Side-chain mutations at the interface of a minibinder with GrpE

A lone phenylalanine stands out among the mostly aliphatic and polar side chains of the site examined here, a largely helical surface of the protein GrpE from Moraxellaceae. The binder is a 63-residue minibinder with two helices.

Target sequence: MSSQDNSIPENGTNNNAQIDPQDQIKNDSDFVPSATPVDDNDNNASPEDLQARIAELEAEITDVKARANADMYNFQKRVERETDNAKKYALEKFAGSLLDVVDNLERALTAAGNDENPVIEGVRLTHKSLLGALEKHGISVVDPAGQPFNAELHQAVGIDPNTPAGQVANVLQKGYSLSGRLLRPAMVTVGQ

Starting binder sequence: MSKKKKKMSKEEREKVIAIFEEMMRQMPRIMKEFAEDDGDPESLEILQKFYKMLQKYLLILEL

A model of the two together, with the target as the first chain:
Amino acid sequence: MSSQDNSIPENGTNNNAQIDPQDQIKNDSDFVPSATPVDDNDNNASPEDLQARIAELEAEITDVKARANADMYNFQKRVERETDNAKKYALEKFAGSLLDVVDNLERALTAAGNDENPVIEGVRLTHKSLLGALEKHGISVVDPAGQPFNAELHQAVGIDPNTPAGQVANVLQKGYSLSGRLLRPAMVTVGQ
Amino acid sequence: MSKKKKKMSKEEREKVIAIFEEMMRQMPRIMKEFAEDDGDPESLEILQKFYKMLQKYLLILEL
Repeated sequence: MSSQDNSIPENGTNNNAQIDPQDQIKNDSDFVPSATPVDDNDNNASPEDLQARIAELEAEITDVKARANADMYNFQKRVERETDNAKKYALEKFAGSLLDVVDNLERALTAAGNDENPVIEGVRLTHKSLLGALEKHGISVVDPAGQPFNAELHQAVGIDPNTPAGQVANVLQKGYSLSGRLLRPAMVTVGQ
Repeated sequence: MSKKKKKMSKEEREKVIAIFEEMMRQMPRIMKEFAEDDGDPESLEILQKFYKMLQKYLLILEL
């Protein structure tokens, strides 16, 4: 294998070098020179041999660049995938924690009733804004009062004898989904 | 359907205050985790405004 390793002591150094390898490459006459590599003998370097070496190096450079580009592309794709997964996990974690706060806010509004106090009205507006932020991030509420029971989104925790069978009577705790994935089922009573 | 125009009773007001205090305890951790997980700035601003609203209204409710 030619260019491989016998080849070239490059002069190869960062020097523009006036160094003649002749002094270093003494006749190891056991080898038959061929179109193989790098018997660097000053007297035998033909223009054709030099052009072949240049072409060989150019091909090597092209190959190295192609591999580097492929490696960069693969690395970028891996980083993008890992970043997307981390964002999804963080969003799910936030939704879980924030849902407790939304539940508490709703309990406060229920305790306040229909008070027309400007403070409570401000709280209602803020509750609506917070639900909007959740929706913006793909978090949808599951609030199925009066709808058919759906075991994929709802969890029945009781029975209401005054509601038709198969329908949700009361929503005891709202459910939430993230982009089609259920984060928490709605806890409901169902008809019998 | 009757419209209720009554001011909150003392008991109702105390319940609202207790719930607000619980939310006040929860929010700093949520906001910190959201910021640390590179949550978008617009949503973090909404959470911060919500927290300031809780502080403001808790003060008013305690008067």

At the start, binder helix 1 runs along the target from Ala112 to Phe94, while binder helix 2 lies mainly against the target stretch from Val119 to His137. Each step mutates the current lead, meaning the best design so far, and is compared with it. All structures and outcomes are computed predictions of binding, and none is measured.

Step 1. K3N changes a binder loop lysine with no lasting target contact, and E12D shortens a helix 1 glutamate that only grazes target Ala111. The variant ranks about the same, so the starting design remains the current lead. Asn3 is as unengaged as the lysine and Asp12 still brushes Ala111, which probably explains the neutral result.

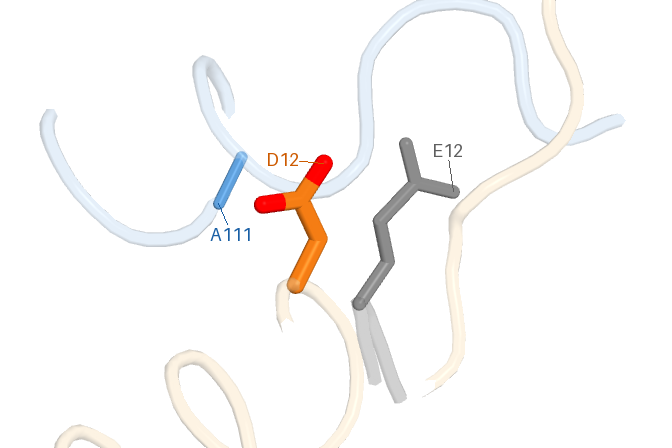
E12D beside target Ala111, with the old side chain in gray, the new one in orange and the target in blue. Throughout, dashed lines are the polar contacts of just the one model drawn; the text counts only contacts that most of the models share.

Step 2. K15A trims a helix 1 lysine that rests against target Ala111. The calculation disfavors it, and Lys15 stays. No reliable bound structure emerges, but a methyl group may be too short to replace the packing of the lysine's long hydrocarbon stem.

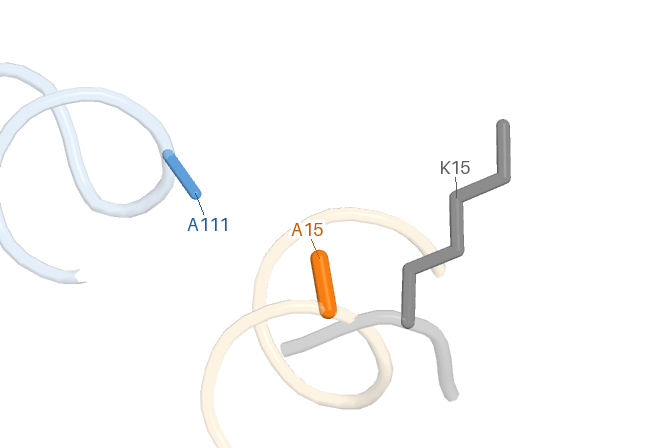
K15A, shown with target Ala111.

Step 3. F34I alters the helix 1 residue lying against target Phe94, and L47D alters the helix 2 residue touching target Leu98. Together they rank far worse and are dropped. The complex cannot be modelled with confidence. Burying a carboxylate among nonpolar groups is a likely cost, although losing the aromatic ring could also contribute.

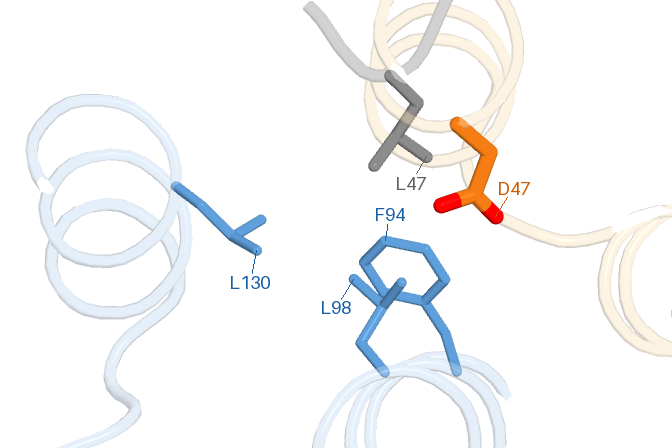
L47D among target Phe94, Leu98 and Leu130.

Step 4. E33L replaces a helix 1 glutamate that has only marginal contact with target Ser97. The design ranks worse, leaving the current lead unchanged. The variant's placement is uncertain, and so faint an original contact does not explain the decline.

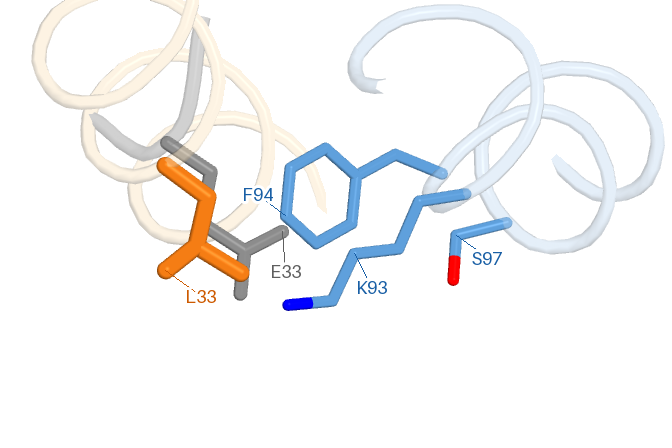
E33L near target Lys93, Phe94 and Ser97.

Step 5. I46L moves the branch point of a helix 2 side chain that sits on target Ala133. The ranking is essentially unchanged, and Ile46 is retained. Leu46 meets target Ser129 instead. Elsewhere, binder Ile30 gains contact with target Phe94 and binder Asp40 forms a salt bridge with target Lys136, while binder Val16 loses target Ala111. These shifts may cancel out.

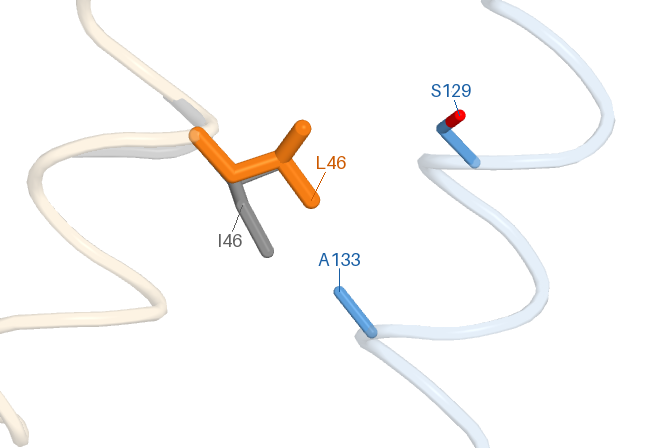
I46L with target Ser129 and Ala133.

Step 6. E12L puts a nonpolar side chain in place of the helix 1 glutamate that skims target Ala111. It is disfavored by the calculation and discarded. There is no dependable structure to inspect, but since aspartate is tolerated here, this edge position may prefer a polar group.

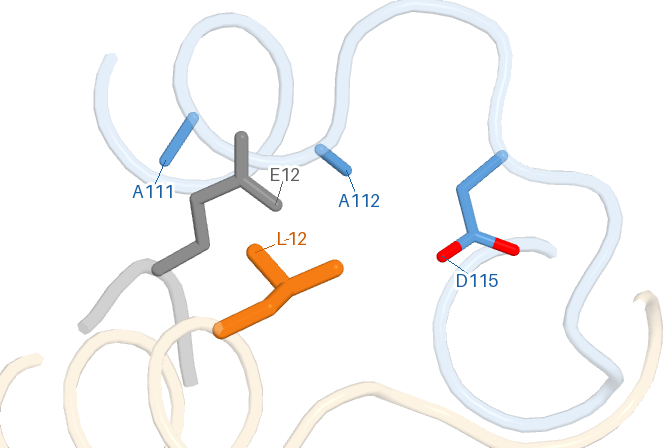
E12L near target Ala111, Ala112 and Asp115.

Step 7. I46M and F50Y both change helix 2, where Ile46 touches target Ala133 and Phe50 lies against target Val101, Leu105, Thr126 and Leu130. The pair ranks better and becomes the current lead. Met46 keeps the Ala133 contact. Tyr50 leaves Val101 and Leu105 but retains Thr126 and Leu130, and it now reaches target Ser129, hydrogen bonding to its side chain and backbone. The salt bridge from binder Glu42 to target Lys136 disappears. The added hydroxyl plausibly suits this partly polar patch, though the gain cannot be assigned to either mutation alone.

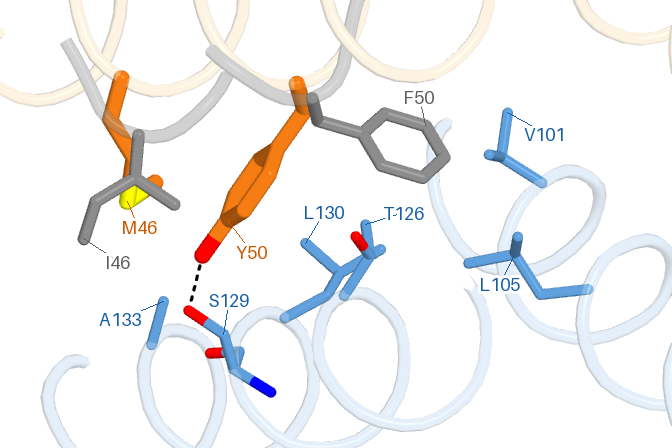
F50Y and I46M with target Val101, Leu105, Thr126, Ser129, Leu130 and Ala133.

Step 8. L47P replaces a helix 2 leucine that contacts target Phe94 and Leu98 in the current lead. The calculation strongly disfavors it, so Leu47 stays. No trustworthy binding mode is found. Proline lacks the backbone NH needed for helical hydrogen bonding, so it probably distorts the helix as well as removing nonpolar packing.

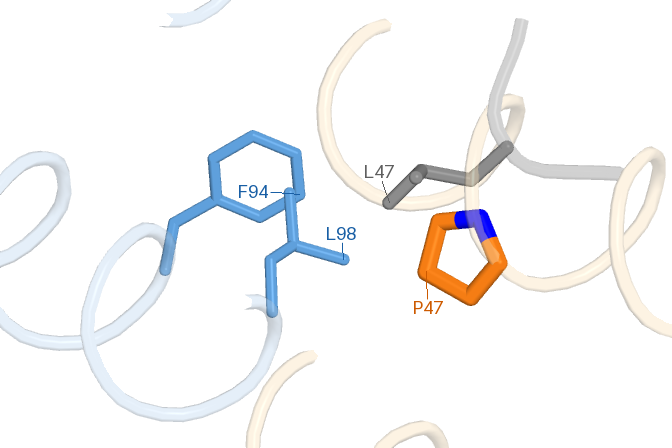
L47P opposite target Phe94 and Leu98.

Step 9. K15E reverses the charge of the lysine on target Ala111, and D37P replaces an aspartate that forms a salt bridge with target Lys93. Both lie in helix 1. This variant ranks far worse and is set aside, and its position on the target is unresolved. Charge reversal, loss of the salt bridge and a proline within the helix are all possible causes.

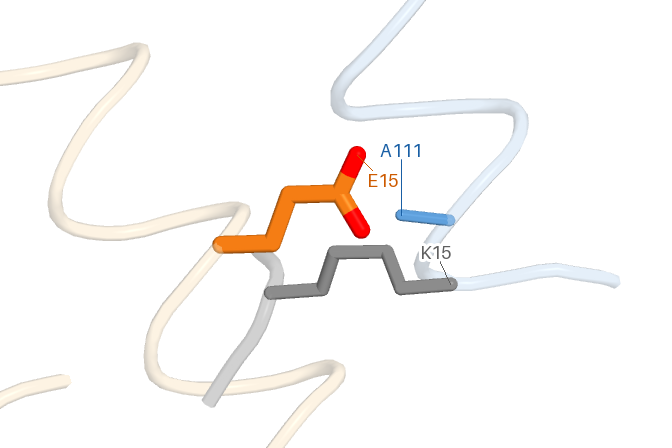
K15E next to target Ala111.

Step 10. R13Y changes a helix 1 arginine with no consistent target contact, while Y50R replaces the helix 2 tyrosine that covers target Thr126 and Leu130 and hydrogen bonds to target Ser129. The combination is heavily disfavored, and neither mutation is kept. The model settles on no clear arrangement. A flexible, charged arginine is probably a poor substitute for the ring, but an effect of Tyr13 cannot be excluded.

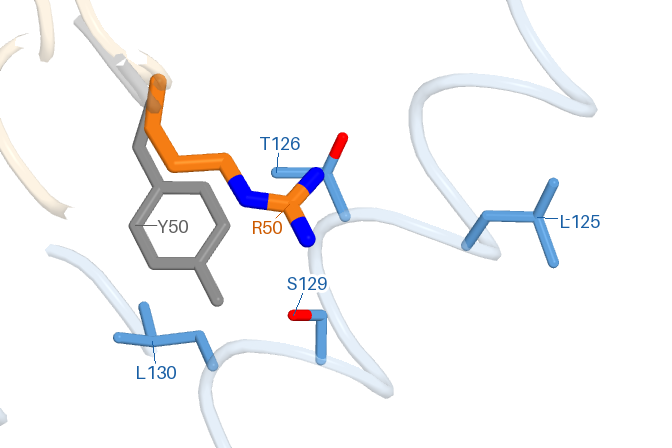
Y50R with target Leu125, Thr126, Ser129 and Leu130, the variant superimposed on the earlier design's pose.

Step 11. I30F enlarges a helix 1 residue nestled against target Phe94, Ser97 and Leu98. The result ranks far worse, and Ile30 remains. Of those partners, Phe30 keeps only Ser97. Binder Leu47 also loses target Leu98 and binder Val16 loses target Ala112, although binder Asp37 gains target Ala90. The ring appears to fit the space poorly and to disturb packing further along the interface.

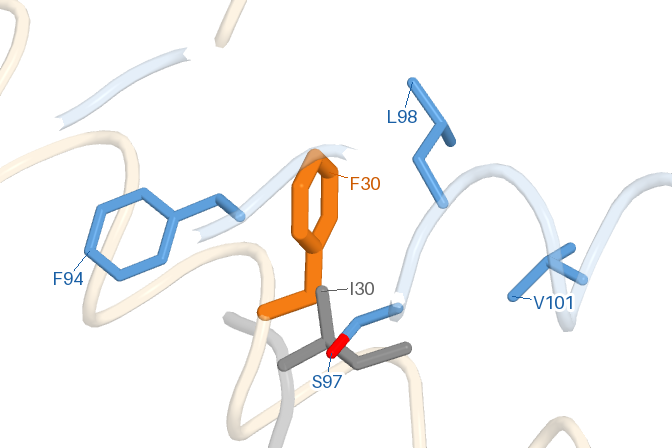
I30F among target Phe94, Ser97, Leu98 and Val101.

Step 12. V16W replaces a helix 1 valine facing target Ala108, Ala111 and Ala112, and Y50Q replaces the helix 2 tyrosine on target Thr126, Ser129 and Leu130. The calculation disfavors the pair by a wide margin, so the current lead stands. No credible complex is predicted. Tryptophan may be too bulky where the helices approach closely, and glutamine lacks the ring's packing surface, but the two effects cannot be separated.

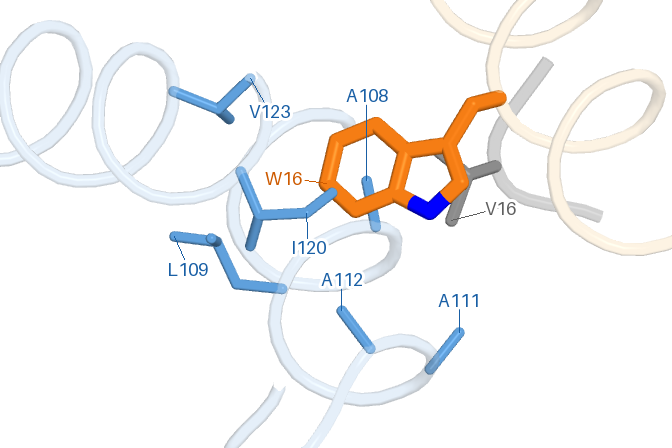
V16W with target Ala108, Leu109, Ala111, Ala112, Ile120 and Val123.

Step 13. E12Q converts the helix 1 glutamate that lightly touches target Ala111 into its amide. It is favored by the calculation and joins Met46 and Tyr50 in the current lead. Gln12 hydrogen bonds to the backbone of Ala111. Its side chain can donate a hydrogen to a carbonyl oxygen, which ionized glutamate and aspartate cannot, nor can leucine. This likely accounts for its advantage over all three.

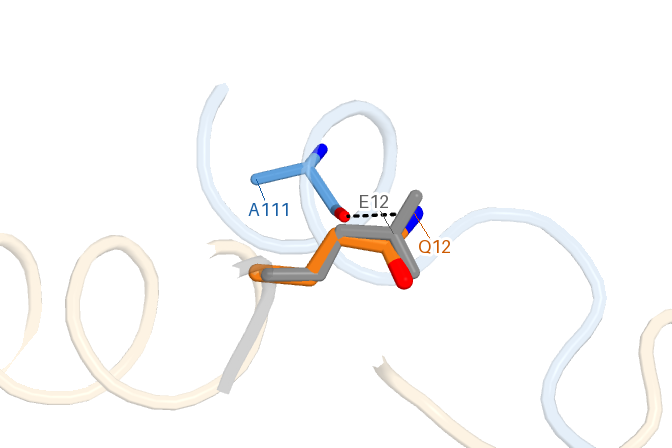
E12Q alongside target Ala111.

Step 14. K5L changes a binder loop lysine that now just brushes target Asn114. The variant ranks about level with the current lead and is not adopted. Leu5 leans on target Glu116, but nonpolar contact with a charged loop residue seems to add little.

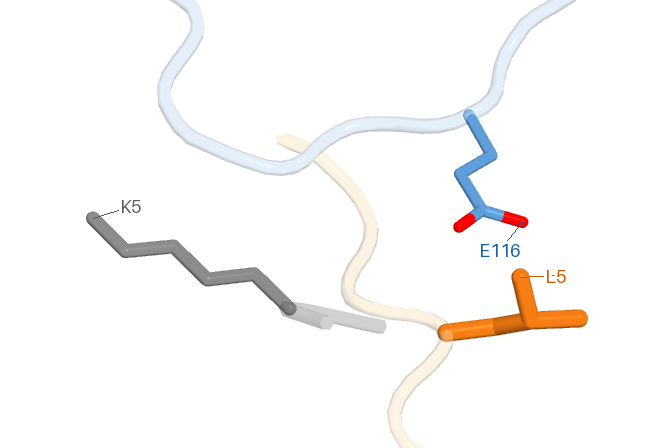
K5L with target Glu116, the old binder superimposed on the new pose.

Step 15. I60N puts a polar residue near the end of helix 2, where isoleucine touches target Val119. The calculation shows no clear preference, and Ile60 stays. Asn60 still contacts Val119, which suggests that this peripheral position does not need a strongly hydrophobic group.

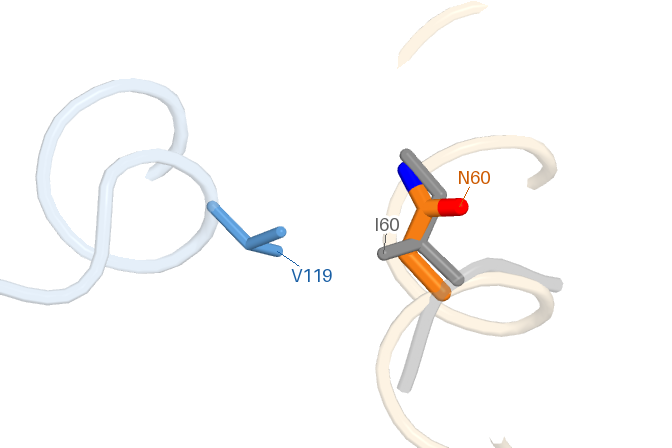
I60N beside target Val119.

Step 16. I30L substitutes an isomer for the helix 1 isoleucine, which in the current lead rests on target Ser97. It ranks worse and is not carried forward. Leu30 also touches Ser97, so the contacts do not explain the difference. Taken with I30F, the result suggests that shape matters here as well as hydrophobicity.

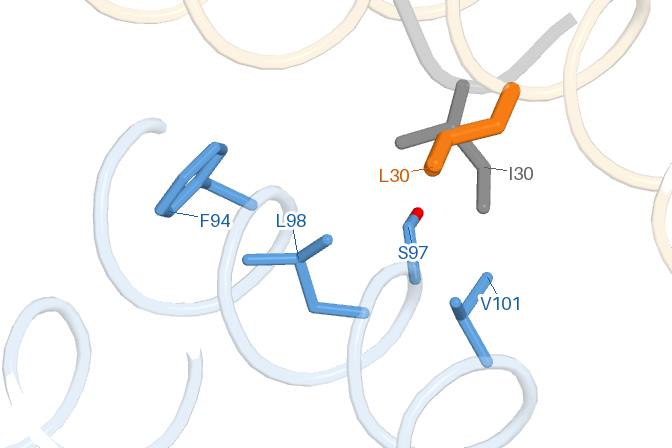
I30L with target Phe94, Ser97, Leu98 and Val101.

Step 17. S43T adds a methyl group to a helix 2 serine that hydrogen bonds to target His137. The design ranks far better and becomes the current lead. Thr43 preserves the hydrogen bond and also presses against target Phe94 and His137. In addition, binder Phe34 gains target Ala90 and Leu91, and binder Met46 gains target Leu134. The methyl probably fills a gap beside the two target rings and tightens this end of the interface.

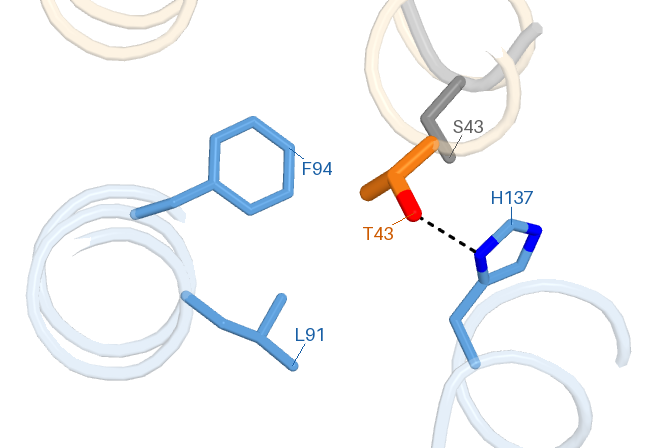
S43T with target Leu91, Phe94 and His137.

The best design overall carries E12Q, S43T, I46M and F50Y. It ranks far better than the start, and its interface is predicted with confidence.

Final binder sequence: MSKKKKKMSKEQREKVIAIFEEMMRQMPRIMKEFAEDDGDPETLEMLQKYYKMLQKYLLILEL

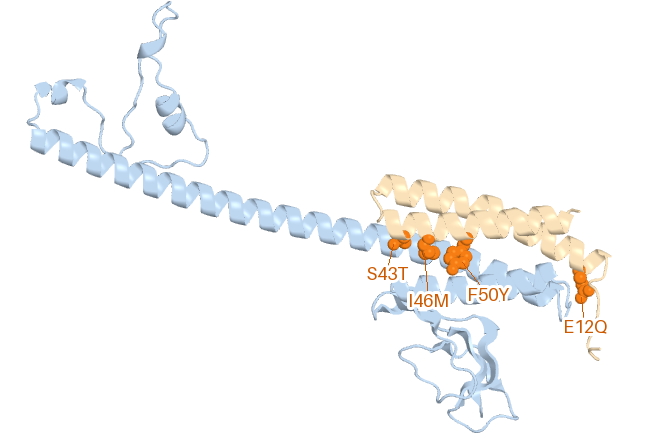
The whole final complex, with the target in pale blue, the binder in pale orange and the side chains that differ from the start as orange spheres.

Against this target, the predictions favor a long nonpolar face supplemented by well-placed hydrogen bonds. Around target Phe94, the preferred binder residues are Ile30, Phe34 and Leu47, together with Thr43, whose small side chain combines packing with a hydrogen bond to target His137. In helix 2, Met46 and Tyr50 are favored as a pair, supplying a flexible nonpolar chain at target Ala133 and a hydroxyl-bearing ring at target Ser129. Near target Ala111, the calculation prefers a neutral hydrogen-bond donor at binder position 12 and lysine at 15, with compact Val16 alongside. Binder Met8, Ile19, Phe20, Met23, Gln26 and Tyr57 also carry much of the modelled interface, although no step tests them, while positions 3, 5 and 60 tolerate the mutations tried.

The predictions argue against phenylalanine or leucine at binder position 30, proline at 47, alanine at 15 and leucine at the edge positions 12 and 33. With less certainty, because the evidence comes from paired mutations, they also disfavor a negative charge at 15 or 47, proline at 37, a bulky residue at 16 and loss of the ring at 34 or 50.